Designing a minibinder against a small secreted protein from Amycolatopsis

The target was a small secreted protein from Amycolatopsis, or possibly one domain of it.

Target sequence: MLGRIGLALTCATVGGLALSGCDSGSSDPIRDPATDWAGQVCTVAADHMDTLTGGPSVDAQDLAKSKQLMVTHLGELAEAVGAVANGITEAGPPPAEDAAPVIERTVGKLRQAKQSVNTAREKLAAAAPENDEAFRDTMGSVGADLTALGRLDDPLRDLRLSQELSKAFGQAPACGQAKPGGIAPTD

Starting binder: QKEKKKKEEKKKKKELRLILEMLAALFAYYSGDAKEFKRLFLKSDDPEDLEALIEVLLRLLRRRRQ

In silico complex, binder last:
């Protein structure tokens, strides 16, 4: 059993990255696994930012339609949150062992947020407007479920600010355009 | 005639208030001060004012990352 330790660790640090990368022909940015990992994560987040930062549509002349439009929006929001969480998981193993806890926490928060959005969506869909007080109480409960989502305008914040990942996020081209919570994307 | 118009206006006002309640719930997610917008909503019974409040909330929901 001892032979697996000395040589496997050496091989993991040196050979695998340089030789058989069936990379997509990228010139330089993918040589560092952490930078490549961060780039994939930022790309997933950017693909969903319009949904994550967008608002619902309403029809002020049609209460039932407006409720349906908001229910649909919450469904799209939950799906986008889940897709970001899945994209982080699917980007591969943690690029640094010390990053695993912050990655697991981030994914867990996003999946909890997805669950909270779906709970809110179900409450809104079931809410009947015939009783104003009950409807208002339900909307208070919906609002409470959604409060945990305040971090979704910067879903990668904990990763980007972590000691072990901040450099990778700073170096990855997909992260440097400030799309995943930045000010102005480059289109 | 007058009673029918008044009933129709009351129904429209109620529906606009319920739409505002749904938007205020979503606004809590975006960290806005929904209490200030609800306070303004409670001051006016005019359907045009309520429609303007709906538009303001929709814009705030869409612009939380300006």
């Amino acid at each position: 059993m001892l032979g697996r330790i000395g040589l496997a660790l050496t091989c993991a640090t040196v050979g695998g990255l340089a030789l058989s990368g069936c990379d997509s022909g990228s010139s330089d940015p993918i040589r560092d696994p952490a930078t490549d990992w961060a780039g994939q994560v930022c790309t997933v987040a950017a693909d969903h930012m319009d949904t994550l930062t967008g608002g619902p549509s309403v029809d002020a002349q049609d209460l039932a339609k407006s409720k349906q439009l908001m229910v649909t929006h919450l469904g799209e929001l939950a799906e986008a949150v889940g897709a970001v969480a899945n994209g982080i998981t699917e980007a591969g193993p943690p690029p640094a062992e010390d990053a695993a806890p912050v990655i697991e926490r981030t994914v867990g928060k996003l999946r909890q947020a997805k669950q909270s959005v779906n709970t809110a969506r179900e409450k809104l869909a079931a809410a009947a407007p015939e009783n104003d007080e009950a409807f208002r109480d339900t909307m208070g409960s919906v609002g409470a479920d959604l409060t945990a989502l305040g971090r979704l305008d910067d879903p990668l914040r904990d990763l980007r600010l972590s000691q072990e990942l901040s450099k990778a996020f700073g170096q990855a081209p997909a992260c440097g355009q400030a799309k995943p919570g930045g000010i102005a994307p480059t289109d | 005639q007058k009673e029918k118009k008044k009933k129709e206006e009351k129904k429209k006002k109620k529906e606009l208030r319920l739409i505002l309640e749904m938007l205020a719930a979503l606004f809590a997610y975006y960290s806005g001060d929904a209490k200030e917008f609800k306070r303004l909503f409670l001051k006016s019974d005019d359907p045009e004012d309520l429609e303007a409040l709906i538009e303001v909330l929709l814009r705030l929901l869409r612009r939380r990352r300006q």

All structures and effects on binding described here were computed, not measured, and may be mistaken.

1. The first mutant, E21K+M22Q+E51R, scored far below the starting design, which remained the incumbent. It could not be placed reliably on the target. Binder Glu21 had formed a salt bridge with target Arg136, and Met22 had nestled among the target's Met70, Leu124, Phe135 and Met139. Reversing the charge and putting an amide in that greasy pocket were both plausible causes, as was disturbing Glu51's hydrogen bond to target Gln61.

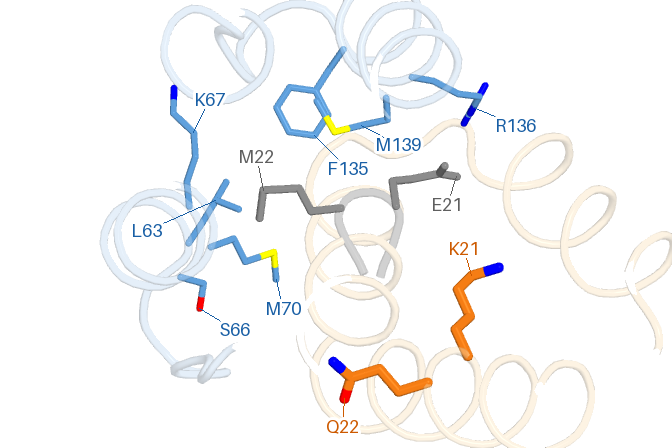
M22Q and E21K laid onto the earlier pose near target Met70, Phe135 and Arg136, with old side chains gray, new ones orange and target residues blue. Each close-up shows one of several predicted models, with close polar atoms joined by dashes; the description keeps to bonds found in a majority of the models.

2. With L16A, predicted affinity fell. Leu16, on the binder's first helix, had rested against target Ala60, and alanine kept no steady contact. Binder Ile54 reached Ala60 instead, apparently without making up the loss, while Leu61 left target Pro56.

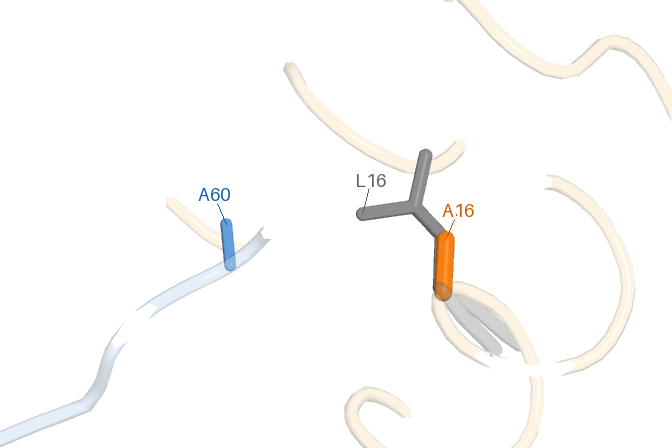
L16A beside target Ala60.

3. R64T left predicted binding essentially unchanged and was not kept. Arg64, on the binder's second helix, had hydrogen-bonded to the target backbone at Leu52, Thr53 and Gly54, whereas threonine only grazed target Thr53 and Asp153. Those bonds seemed to be worth little, perhaps because exposed polar groups bond just as readily to water.

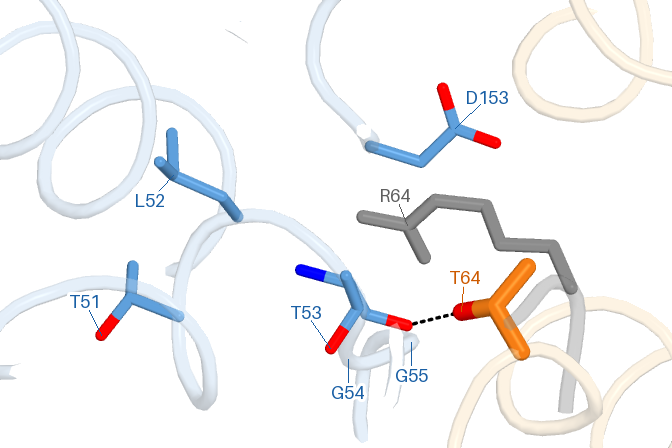
R64T near target Leu52, Thr53, Gly54 and Asp153.

4. E21D+M22L+A28I was expected to be a much weaker binder, and its position on the target was uncertain. Aspartate shortened the reach toward target Arg136, leucine put a branch in the methionine pocket, and isoleucine added bulk where binder Ala28 had lain against target Gly143. Each was a possible misfit.

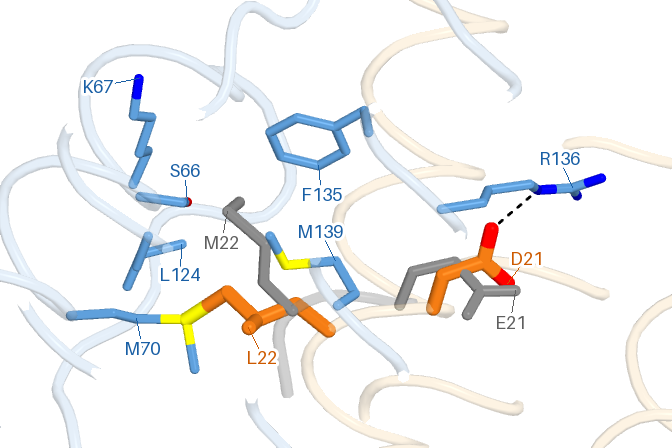
M22L and E21D with target Met70, Phe135, Arg136 and Met139.

5. Predicted affinity dropped sharply for K14H+M22I+R64Q, which gave no dependable pose. Histidine, shorter and mostly uncharged, was a poor substitute in binder Lys14's salt bridge with target Asp132. Isoleucine, branched close to the backbone, may have been unable to follow Met22 into its pocket, though the replacements were not tested separately.

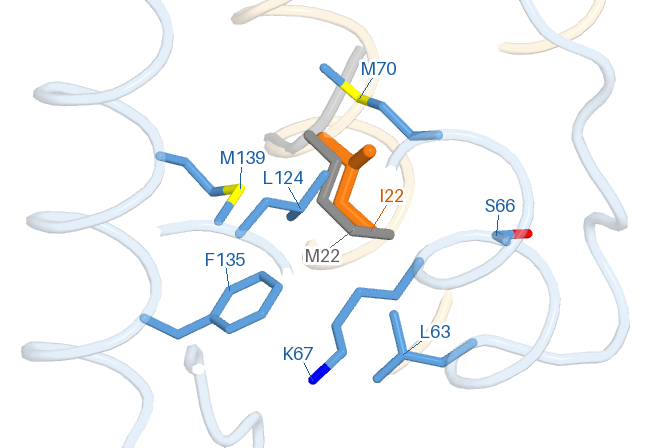
M22I among target Leu63, Met70, Leu124, Phe135 and Met139.

6. The modelled interface deteriorated badly with E15F+R64L+R65K, leaving no trustworthy arrangement to inspect. Binder Glu15 had leaned on target Leu63, and both arginines on target Thr53. Since threonine had been tolerated at position 64, losing that arginine was probably not the whole story, but the contacts did not identify a cause.

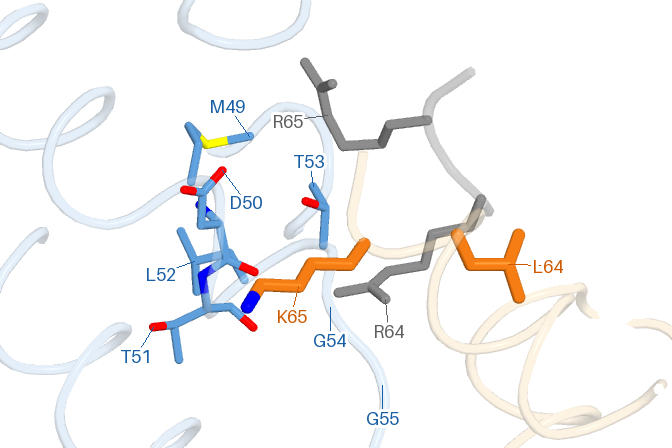
R65K and R64L laid onto the earlier pose beside target Leu52, Thr53 and Gly54.

7. M22F+A25Y+R64L scored far below the incumbent and could not be positioned with confidence. Binder Ala25 had fitted closely against Met139 and Val142 on a target helix. A tyrosine there, one turn from a rigid phenylalanine in place of Met22, may have held the two proteins apart.

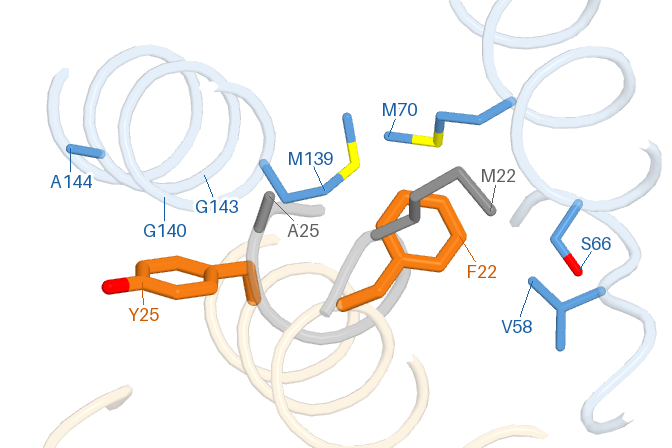
M22F and A25Y facing target Met70, Met139 and Gly143.

8. For I19F, predicted binding was weaker and the pose became unreliable. Binder Ile19 had been tucked against target Ala60, Leu63 and Ser66. The replacement was still hydrophobic, so the likely trouble was the size and shape of the ring.

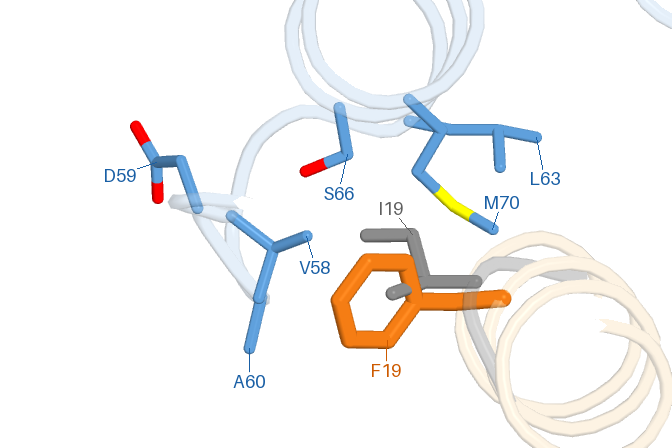
I19F near target Val58, Ala60, Leu63 and Ser66.

9. I19M+M22W+Y29L brought a large fall in predicted affinity, with no well-defined complex. Tryptophan may have overfilled the Met22 pocket, just beside a lengthened side chain at position 19. Binder Tyr29 had hydrogen-bonded to the backbone of target Leu52 while touching Leu77, Leu146, Leu149 and Leu152; leucine offered neither the hydroxyl nor the reach.

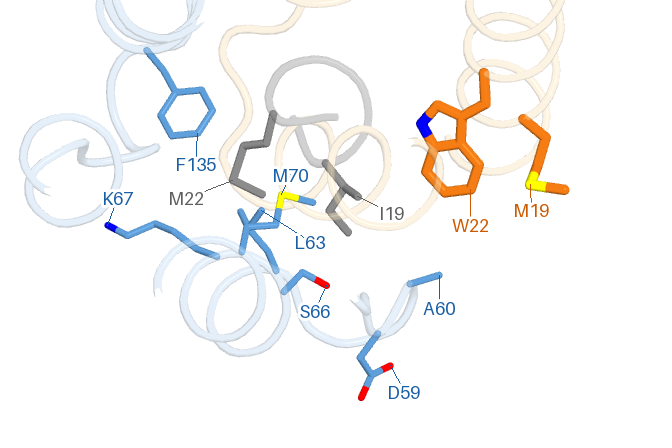
M22W and I19M laid onto the earlier pose near target Leu63, Ser66, Met70 and Phe135.

10. A much weaker binder was predicted for E21P+Y30H+R64G, again without a credible pose. Proline removed the acid that had paired with target Arg136, and histidine was shorter than binder Tyr30, which had hydrogen-bonded to the backbone of target Gly54. Proline and glycine could also have unsettled the binder's helices.

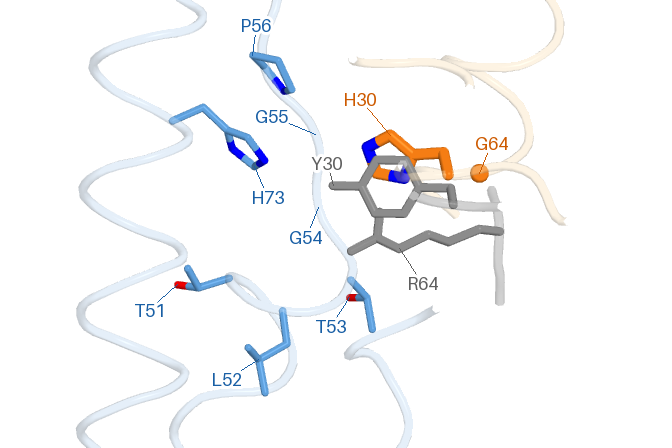
Y30H and R64G near target Thr53, Gly54, Pro56 and His73.

11. L23V scored level with the incumbent and was set aside. Binder Leu23 had sat against target Val58 and Met70, which valine only brushed, and binder Leu61 and Arg64 also lost some packing. A snug fit at position 23 appeared to be dispensable in this design.

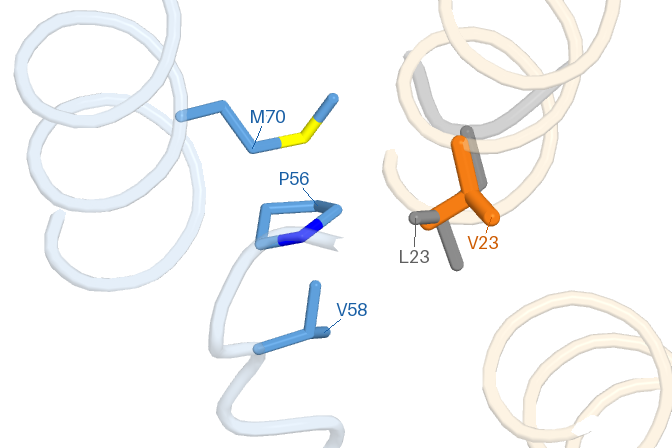
L23V with target Pro56, Val58 and Met70.

12. With L18K+A28P+L61Y, predicted affinity rose, and this mutant became the incumbent. Binder Lys18 kept leucine's contacts with target Leu63, Pro129 and Phe135, while adding a salt bridge to Asp132 and a hydrogen bond to the Pro129 backbone. Lysine suits such a spot, with a greasy stem and a charged tip. Binder Pro28 met target Thr147 in place of Gly143, Tyr61 stayed on target Pro56, and Arg64 paired with target Asp153 while nearing the like-charged Arg151. The lysine was an attractive explanation, but no mutant isolated it.

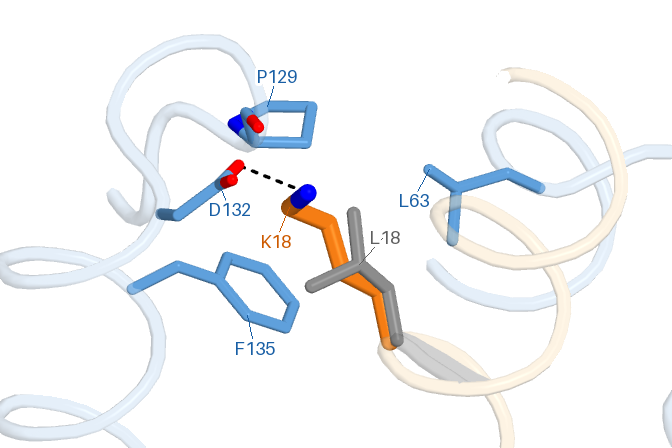
L18K with target Leu63, Pro129, Asp132 and Phe135.

13. I19V scored above that incumbent and replaced it. Valine retained isoleucine's contacts with target Val58, Ala60, Leu63 and Ser66. Binder Met22 now also reached Leu63, and Arg64 was no longer near target Arg151, although Leu23 lost touch with target Val58. Taken with the phenylalanine result, this suggested a tight site where a smaller side chain let the helix settle.

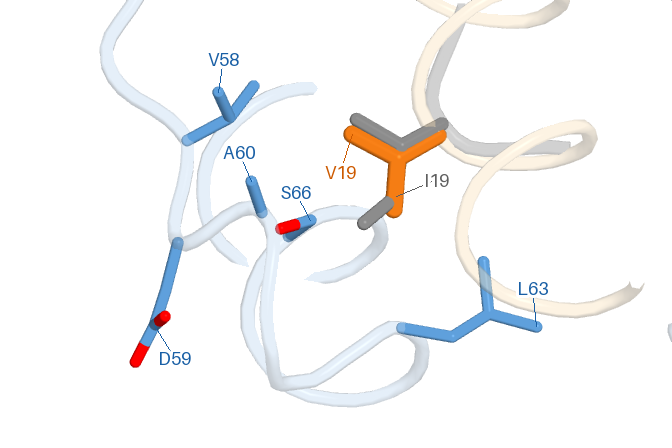
I19V against target Val58, Ala60, Leu63 and Ser66.

14. The modelled interface improved with R64A, which was carried forward. By then binder Arg64 only skimmed target Thr53 and Asp153, and alanine made no lasting contact. The gains lay elsewhere: binder Leu23 returned to target Val58, Phe37 met Gly143, and Phe41 met Met139. Alanine favors helices and may have helped indirectly, which threonine had not done in the earlier design, but the local contacts did not explain the result.

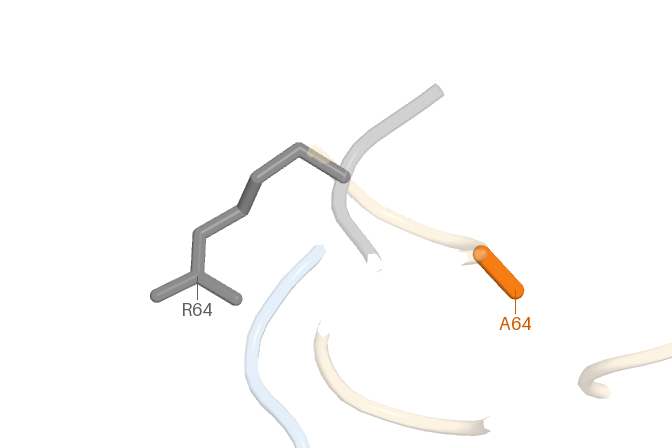
R64A, with the old binder laid onto the new pose and no target residue close enough to be drawn.

15. Predicted binding was far weaker for K12R+E15K+L16A. Binder Arg12 only just reached target Gln61, Lys15 gave up glutamate's packing on target Leu63, and Ala16 scarcely met Ala60. Further along, binder Glu21 left target Met139 and Leu23 left Met70. L16A had been unfavorable alone and probably contributed, though its share here was unknown.

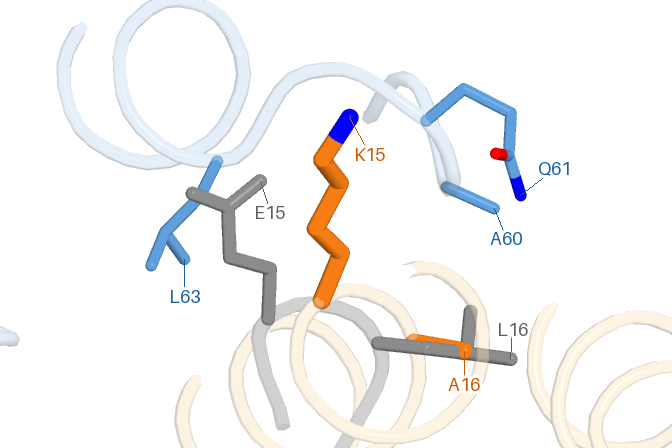
E15K and L16A near target Ala60, Gln61 and Leu63.

16. E21D scored far below the incumbent. Aspartate still touched target Met139, but lost both the packing and the salt bridge with Arg136. Binder Met22 also slipped from target Leu63 and Met70, and Leu23 from Met70. The charge was the same, so glutamate's extra length appeared important for seating the helix.

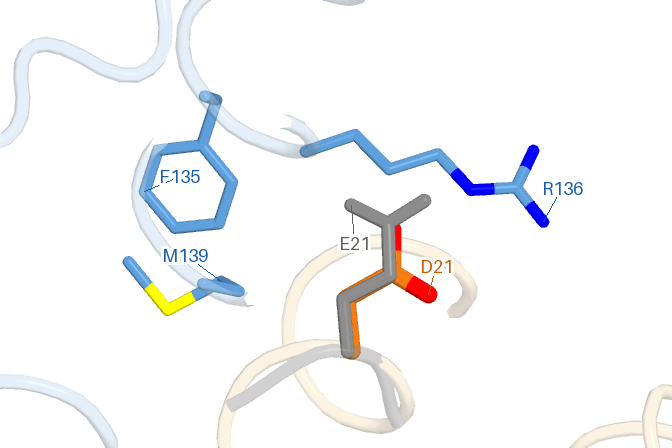
E21D with target Phe135, Arg136 and Met139.

The best design was mutant 14, carrying L18K+I19V+A28P+L61Y+R64A. It was expected to be a much stronger binder than the starting design, and its interface was modelled with confidence.

Final binder: QKEKKKKEEKKKKKELRKVLEMLAALFPYYSGDAKEFKRLFLKSDDPEDLEALIEVLLRLYRRARQ

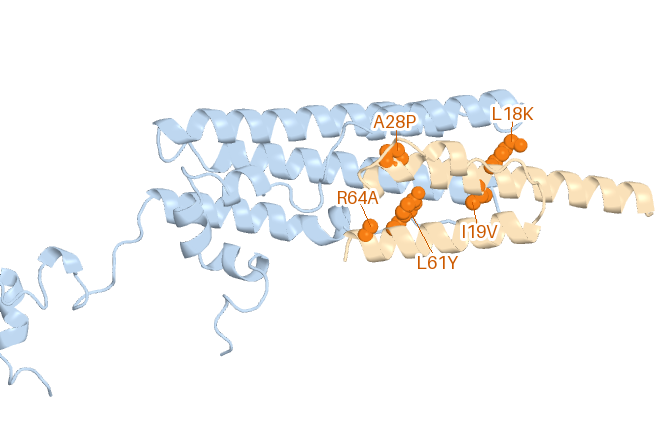
The final complex, with the target pale blue, the binder pale orange and side chains that differ from the start as orange spheres.

What, then, did this target want? The predictions favored a first helix with a hydrophobic center and well-placed charges beside it. Binder Met22 filled the pocket lined by target Met70, Leu124, Phe135 and Met139. Every mutant that replaced it scored far lower, although each carried other replacements too. Single replacements gave firmer guidance: compact valine at position 19, leucine over alanine at 16 to cover target Ala60, and glutamate over aspartate at 21 to reach target Arg136.

The best model also paired binder Lys14, Arg17 and Lys18 with target Asp132, and kept a small Ala25 against the target helix. Binder Tyr29 and Tyr30 combined packing with hydrogen bonds to the target backbone, while the loop residues Phe37 and Phe41 lay along the target around Gly140. These features were supported by contacts or combined replacements only, as were Pro28 and Tyr61.

Position 23 tolerated valine, and position 64 did best as alanine, with no steady target contact. The predictions argued against a ring at 19, trimming Leu16 or shortening Glu21, and, less directly, against replacing Met22 or crowding position 25.